# A nanobody against a strand-and-loop surface of an EAL domain-containing protein

A glutamate on a β-strand is the one acidic residue in an otherwise small-sided, largely uncharged site on the target, an EAL domain-containing protein from Paracoccaceae. The binder is a 121-residue nanobody, numbered sequentially along its chain. All structures and binding effects described here, however reasonable they look, are computed and have not been measured.

Target sequence: MYSTEISPVVFNPANRVFEALVTFRENNDIERIPCSLRFPIDATPSQVIPALLRQAREKRKNNRILLVSRLDSATAPRAA

Starting nanobody: QVQLVESGGGLVQAGGSLRLSCAASGRIDSNKYMGWFRQAPGKEREFVAVVSWSSGSTDYAHSVKGRFTISRDNAKNTVYLQMNSLKPEDTAVYYCAVGALAYFRKAYDYWGQGTQVTVSS

The predicted pose of the binder on its target:
Amino acid sequence: MYSTEISPVVFNPANRVFEALVTFRENNDIERIPCSLRFPIDATPSQVIPALLRQAREKRKNNRILLVSRLDSATAPRAA
Amino acid sequence: QVQLVESGGGLVQAGGSLRLSCAASGRIDSNKYMGWFRQAPGKEREFVAVVSWSSGSTDYAHSVKGRFTISRDNAKNTVYLQMNSLKPEDTAVYYCAVGALAYFRKAYDYWGQGTQVTVSS
Repeated sequence: MYSTEISPVVFNPANRVFEALVTFRENNDIERIPCSLRFPIDATPSQVIPALLRQAREKRKNNRILLVSRLDSATAPRAA
Repeated sequence: QVQLVESGGGLVQAGGSLRLSCAASGRIDSNKYMGWFRQAPGKEREFVAVVSWSSGSTDYAHSVKGRFTISRDNAKNTVYLQMNSLKPEDTAVYYCAVGALAYFRKAYDYWGQGTQVTVSS
């Protein structure tokens, strides 16, 4: 089965962003996605968590697209 | 791929100072953080200090704030940790690391081998 977990959200004052680590589990596969977003410093978890989860899903989707592209390039013969 | 080499550790009396260096071989992307973590015997590796590679902005663990200073030299691909007013509880192996997030140990992809700091009372 599939699950998605988000770590506690931590504010990073060095870059003024909220950080979290999002973990996707698919059967035995684990993928951890580092996430950060800029919000006002008084933002609440209910404001930032959905945005961080959206960022994690987009990063995971992009990673999978890039992997498929690399496999296709590796198997395709080069044009002369 | 980045290789990190720490130096500058040693034995120092309480109240003394040490300066740690961490030289990186290879490219550090501008969106990365360089940080220092430390691990005392029998304890988990804990955050000490971080600098944003692009902006130079810094932050510190509460236990070292005001005593430790992290800095970077992008031209030399090096980060430093100036440690002043050292206490016996600062005794640990200090690790330099590069990662995608500032505070999450699991978001750091590259680690040095560590340098021992021992503070005698």

The glutamate is the target's Glu19. In the starting model, the binder's CDR3 lies against it and the nearby Val10, Ala20, Leu21 and Pro34, while CDR1 and CDR2 meet the target's Asn12 and the loop from Pro13 to Asn15. Each candidate makes substitutions in the incumbent, the best design so far, and is compared with it.

## CDR3 and its neighbouring loops

In complex with the target, the candidate carrying p.Tyr103Arg and p.Phe104Trp is predicted to have reduced affinity. The binder's Tyr103 packs against the target's Val10, Asn12 and Pro13, while its Phe104 covers Ser7, Val10 and Glu19 to Leu21. The candidate has no reliable pose. Placing charge and extra bulk on this partly nonpolar surface may be responsible, but the two cannot be separated.

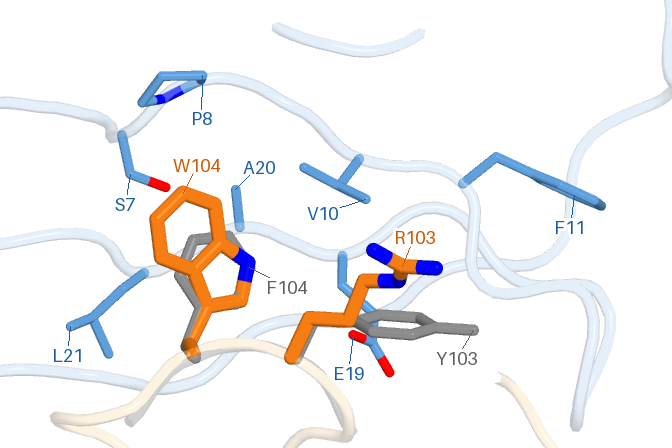
Substitutions p.Tyr103Arg and p.Phe104Trp near the target's Val10, Glu19 and Leu21, with old side chains gray, new ones orange and target residues blue. In every panel, a dashed line is a polar contact in that particular model; the text counts only contacts that most of the models share.

Adding p.Tyr33Met and p.Leu101Tyr to the binder should make binding weaker. Its Tyr33 hydrogen-bonds to the target's Asn12 and Asn15, and its Leu101 rests on Glu19 and Pro34. Methionine lacks the hydroxyl for those bonds, and tyrosine may fit poorly in leucine's place. The model no longer settles on an arrangement.

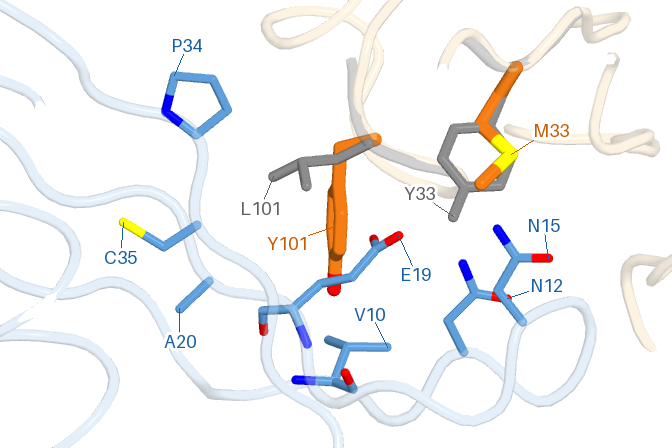
Substitutions p.Tyr33Met and p.Leu101Tyr, overlaid on the incumbent's pose, near the target's Asn12, Asn15, Glu19 and Pro34.

The CDR1 substitution p.Asp29Tyr is expected to leave binding about as it is. Neither side chain keeps a steady contact with the target, which probably explains the indifference. The starting design remains the incumbent.

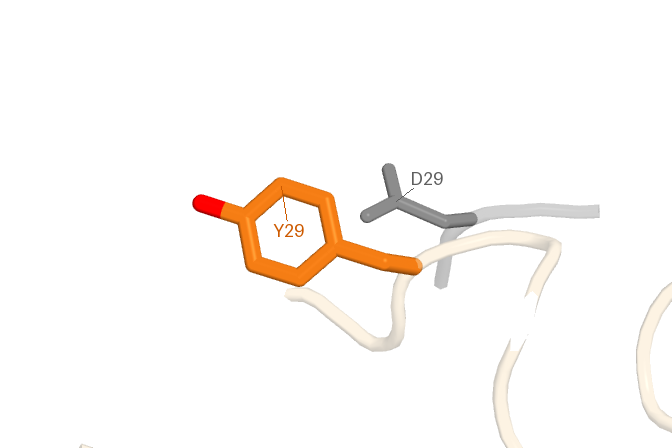
Substitution p.Asp29Tyr, with no target residue near enough to draw.

Relative to the incumbent, p.Ala102Gly with p.Phe104Leu weakens the predicted association. The binder's Ala102 hydrogen-bonds through its backbone to the target's Glu19. Glycine could keep that bond but might loosen the loop, while leucine reshapes the contact with Val10 and Leu21. With the pose uncertain, neither explanation can be confirmed.

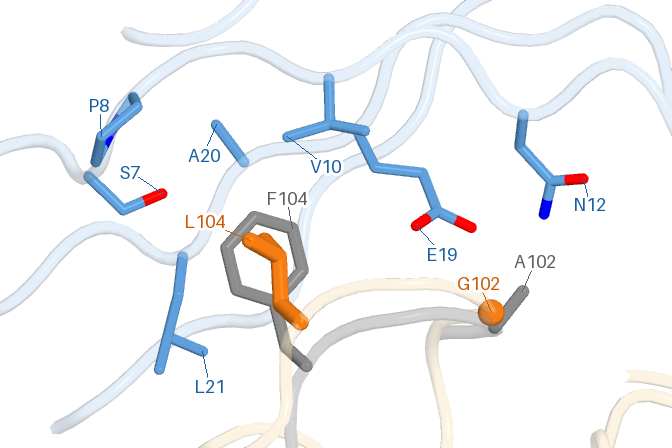
Substitutions p.Ala102Gly and p.Phe104Leu near the target's Val10, Glu19, Ala20 and Leu21.

Computed affinity decreases following p.Ser52Arg and p.Tyr103Asp. The binder's Ser52 only grazes the target's Asn15, and arginine would need much more room. Aspartate at 103 would trade the ring's packing for a negative charge near the target's Glu19. Either could explain why the candidate cannot be placed with confidence.

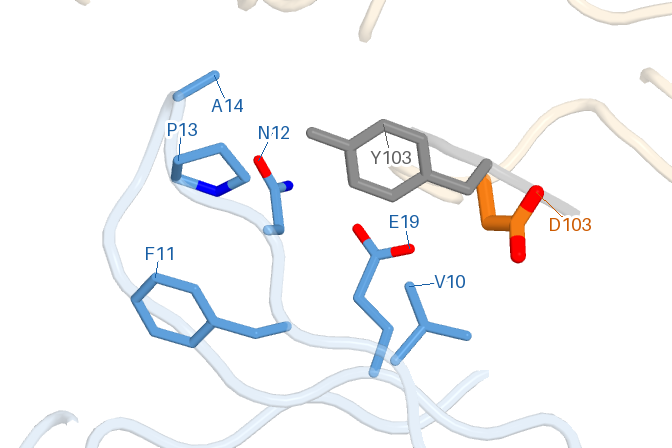
Substitution p.Tyr103Asp, overlaid on the incumbent's pose, near the target's Val10, Asn12, Pro13 and Glu19.

In the modelled complex, p.Tyr103Leu with p.Phe104Ile is a strongly affinity-enhancing change. The binder's Leu103 keeps the packing on the target's Val10 and Asn12 and the backbone bond to Glu19, but gives up Pro13. Its Ile104 retains Val10 and Glu19 to Leu21 while releasing Ser7. Elsewhere, the binder's Ala102 now packs on Asn12, and its Lys106 no longer lies near the like charge of the target's Arg32. The smaller aliphatic pair may let CDR3 seat more closely. Both substitutions pass into the new incumbent.

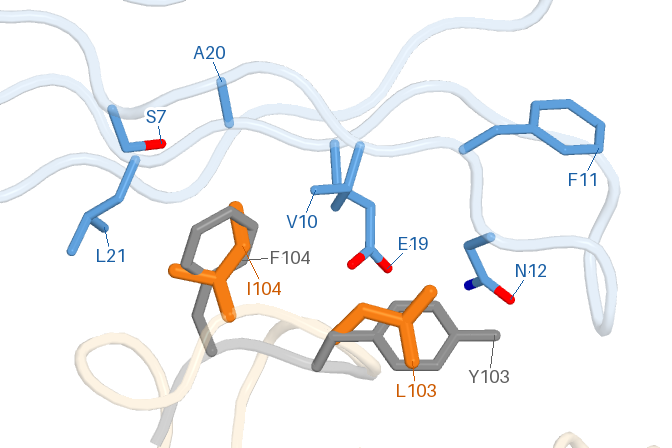
Substitutions p.Tyr103Leu and p.Phe104Ile near the target's Val10, Asn12, Glu19 and Leu21.

Introducing p.Asp59Phe and p.Ala100Pro should make binding much weaker. The binder's Asp59 packs on the target's Pro13, and its Ala100 on Pro34. Proline restricts the backbone and might distort the following stretch of CDR3, although the candidate yields no dependable structure and neither substitution is isolated.

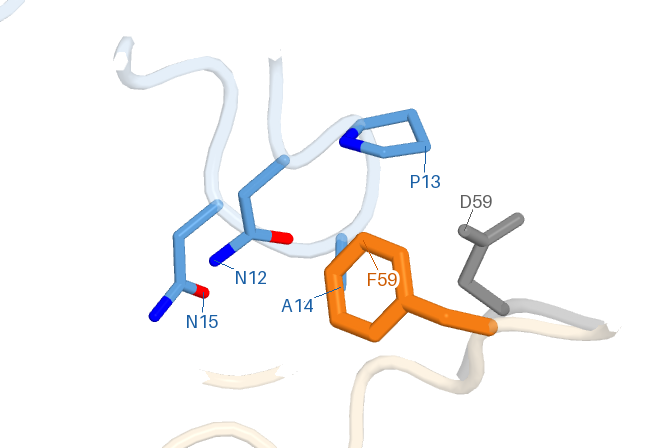
Substitution p.Asp59Phe, overlaid on the incumbent's pose, beside the target's Asn12 to Asn15.

## CDR2 and the edges of the site

Together, p.Asp29Tyr and p.Trp53Leu are expected to improve binding. Neither position touches the target steadily before or after, but the binder's Ser52 gains a hydrogen bond to the target's Asn15. Since p.Asp29Tyr alone made little difference earlier, losing the bulky tryptophan may be what lets the adjacent serine settle, though that substitution is never tested alone. Both are carried forward.

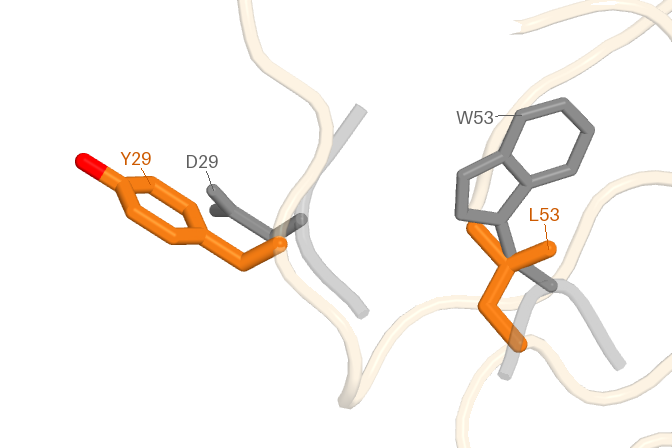
Substitutions p.Asp29Tyr and p.Trp53Leu, with no target residue near enough to draw.

Against this incumbent, p.Ser57Trp with p.Leu101Trp greatly weakens the modelled association. The binder's Ser57 packs on the target's Ala14 and hydrogen-bonds to its backbone, while Leu101 sits against the target's Glu19 and Pro34. Large indole rings could crowd either contact, and no convincing pose emerges.

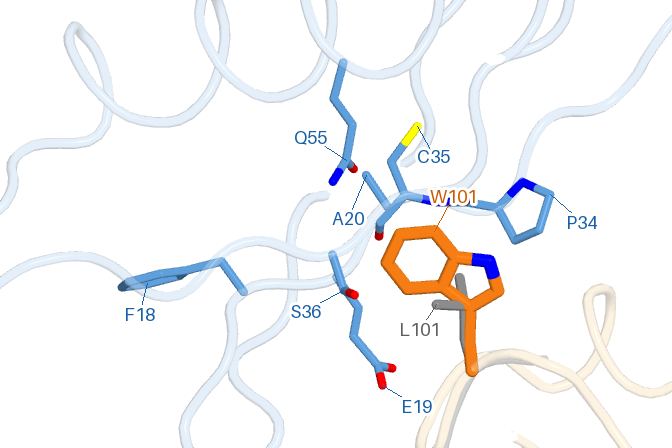
Substitution p.Leu101Trp, overlaid on the incumbent's pose, near the target's Glu19, Pro34, Cys35 and Ser36.

Predicted affinity falls sharply following p.Asp59Val and p.Ala102His. Valine alters the binder's contact with the target's Pro13. Histidine replaces an alanine that packs on the target's Asn12 and bonds through its backbone to Glu19, where there may be little space for a ring. The docking becomes uncertain, and the cause remains unassigned.

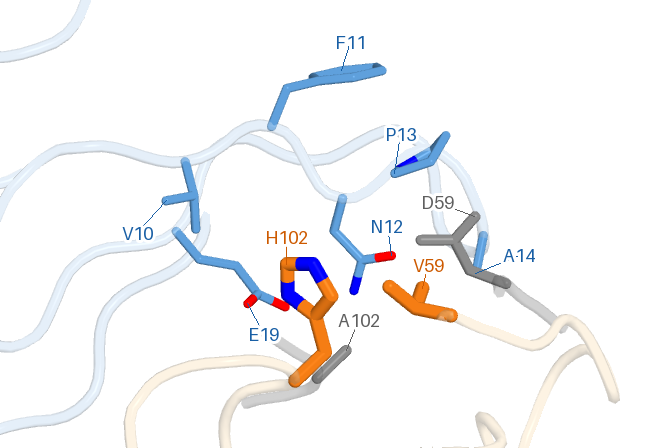
Substitutions p.Asp59Val and p.Ala102His near the target's Asn12, Pro13 and Glu19.

## The target's Asn12 to Asn15 segment

For the bound nanobody, p.Tyr33Ser with p.Leu101Trp is computed to be a strongly affinity-reducing change. Serine keeps a hydroxyl but is probably too short to reach the target's Asn12 and Asn15 as tyrosine does. Tryptophan again replaces the leucine lying on Glu19 and Pro34, so the loss of a well-defined complex could arise at either position.

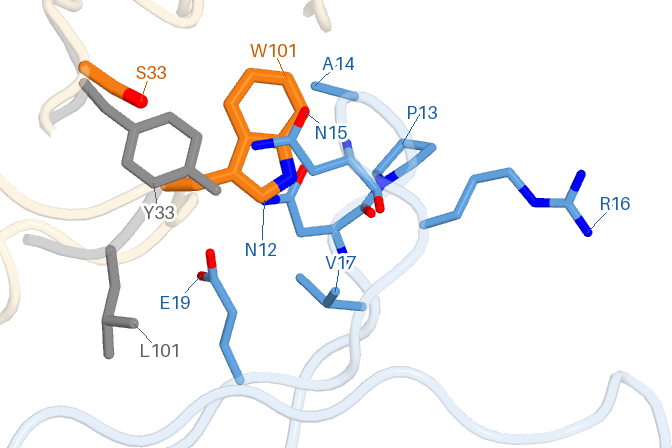
Substitutions p.Tyr33Ser and p.Leu101Trp, overlaid on the incumbent's pose, near the target's Asn12, Asn15 and Glu19.

On its own, p.Tyr33Lys should make binding far weaker. Lysine is long and can donate hydrogen bonds, yet no stable placement is found. This single substitution suggests that the target's Asn12 and Asn15 favor a hydroxyl held on a rigid ring, which also packs on Asn15. Methionine and serine likewise lack that combination.

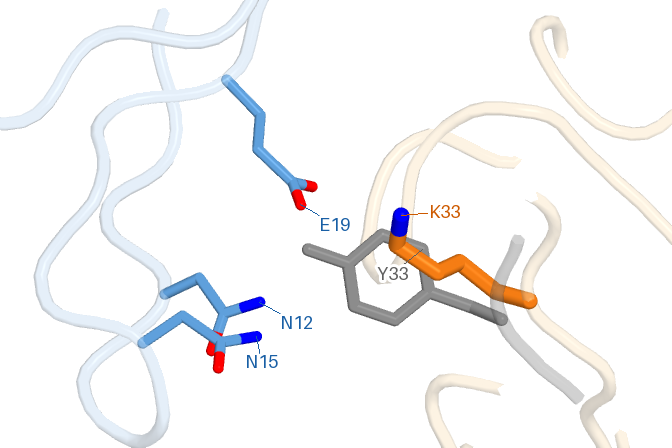
Substitution p.Tyr33Lys near the target's Asn12, Asn15 and Glu19.

The substitution p.Ser57Asn is expected to improve binding. Like serine, the binder's new asparagine packs on the target's Ala14 and hydrogen-bonds to its backbone. The amide may reach that backbone with better geometry, but the unchanged contacts do not themselves explain the gain. This candidate becomes the incumbent.

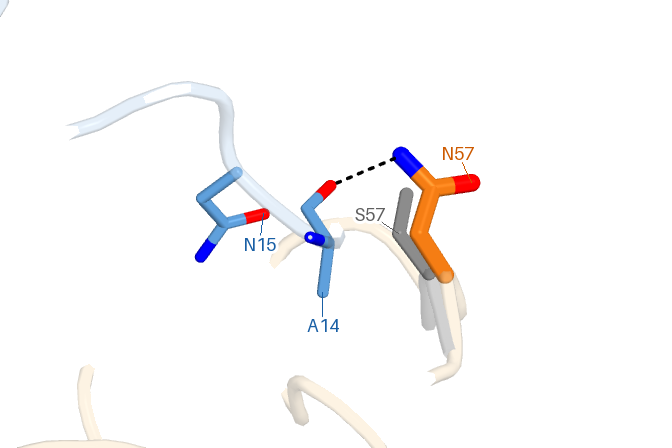
Substitution p.Ser57Asn beside the target's Ala14 and Asn15.

Relative to the incumbent, p.Asp59Trp does not appreciably alter the predicted association and is not retained. Tryptophan packs on the target's Pro13 just as aspartate does. The position therefore seems to tolerate both bulk and loss of charge, which casts suspicion on the partner substitutions in the earlier phenylalanine and valine candidates.

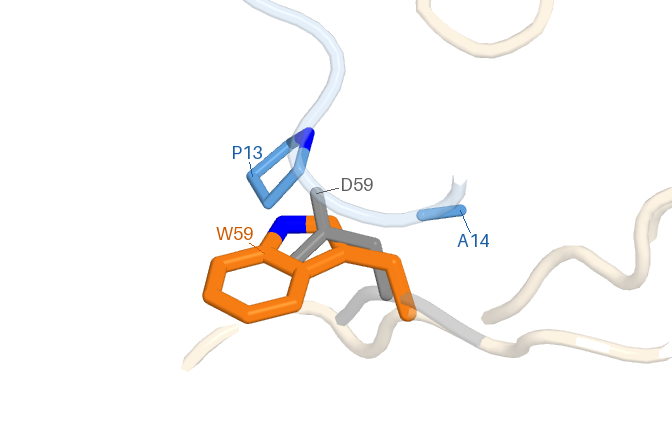
Substitution p.Asp59Trp beside the target's Pro13 and Ala14.

## Between the target's Glu19 and Pro34

Modelled affinity drops steeply following p.Leu101Thr. The binder's leucine spans the target's Glu19 and Pro34, whereas threonine is shorter, polar and branched close to the backbone. It probably cannot supply the same nonpolar packing, and this substitution alone is enough to leave the pose unresolved.

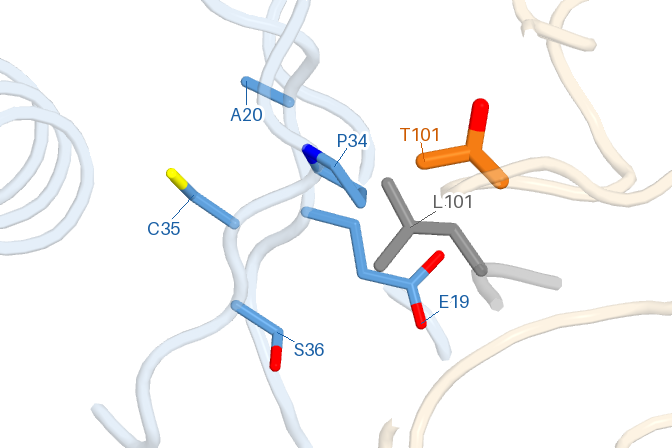
Substitution p.Leu101Thr near the target's Glu19, Ala20 and Pro34.

The pairing of p.Ser52Thr and p.Leu101Phe is also predicted to be strongly affinity-reducing. Threonine adds a methyl group where the binder's Ser52 hydrogen-bonds to the target's Asn15, and phenylalanine puts a flat ring against Glu19 and Pro34. No trustworthy complex results. Taken with the other variants at 101, this suggests that shape matters there as well as hydrophobicity, although every aromatic replacement comes with a second substitution.

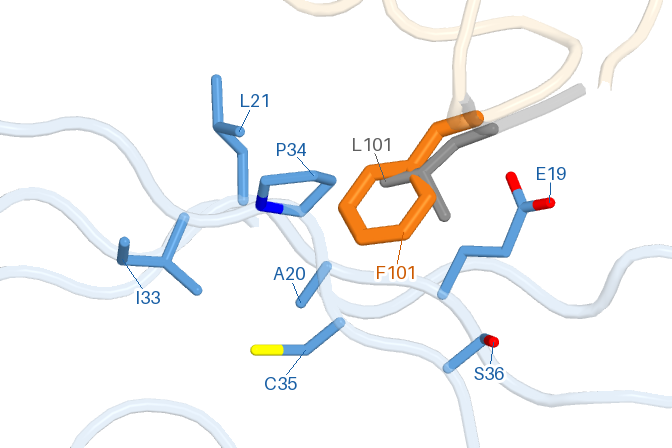
Substitution p.Leu101Phe, overlaid on the incumbent's pose, near the target's Glu19, Ile33 and Pro34.

## The assembled interface

The best design carries p.Asp29Tyr, p.Trp53Leu, p.Ser57Asn, p.Tyr103Leu and p.Phe104Ile. It is predicted to bind far better than the starting nanobody, and its interface is modelled with confidence.

Final nanobody: QVQLVESGGGLVQAGGSLRLSCAASGRIYSNKYMGWFRQAPGKEREFVAVVSLSSGNTDYAHSVKGRFTISRDNAKNTVYLQMNSLKPEDTAVYYCAVGALALIRKAYDYWGQGTQVTVSS

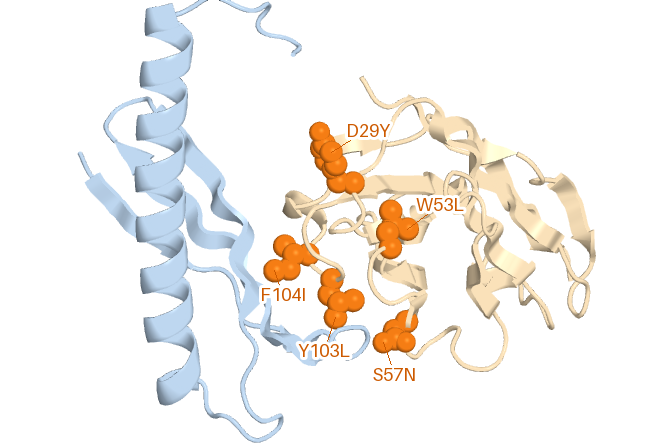
The whole final complex, with the target pale blue, the binder pale orange and side chains that differ from the start as orange spheres.

The predictions favor a compact, nonpolar CDR3 along the target's strands. The binder's Ala100 and Leu101 cover the target's Pro34, and Leu101 also rests on Glu19. Its Ala102 and Leu103 pack on Asn12 and hold Glu19 through backbone hydrogen bonds, while its Ile104 packs on Val10, Glu19 and Ala20. The glutamate is thus met without a positively charged partner.

At the target's loop, the predictions favor neutral hydrogen-bonding groups: the binder's Tyr33 for Asn12 and Asn15, its Ser52 and Ser55 for Asn15, and its Asn57 for the Ala14 backbone. Binder positions 29 and 59 appear permissive.

The clearest changes to avoid are lysine in place of Tyr33 and threonine in place of Leu101. On the weaker evidence of paired substitutions, the predictions also disfavor aromatic rings at 101, charge at 103, tryptophan at 57 or 104, and replacing Ser52, Ala100 or Ala102.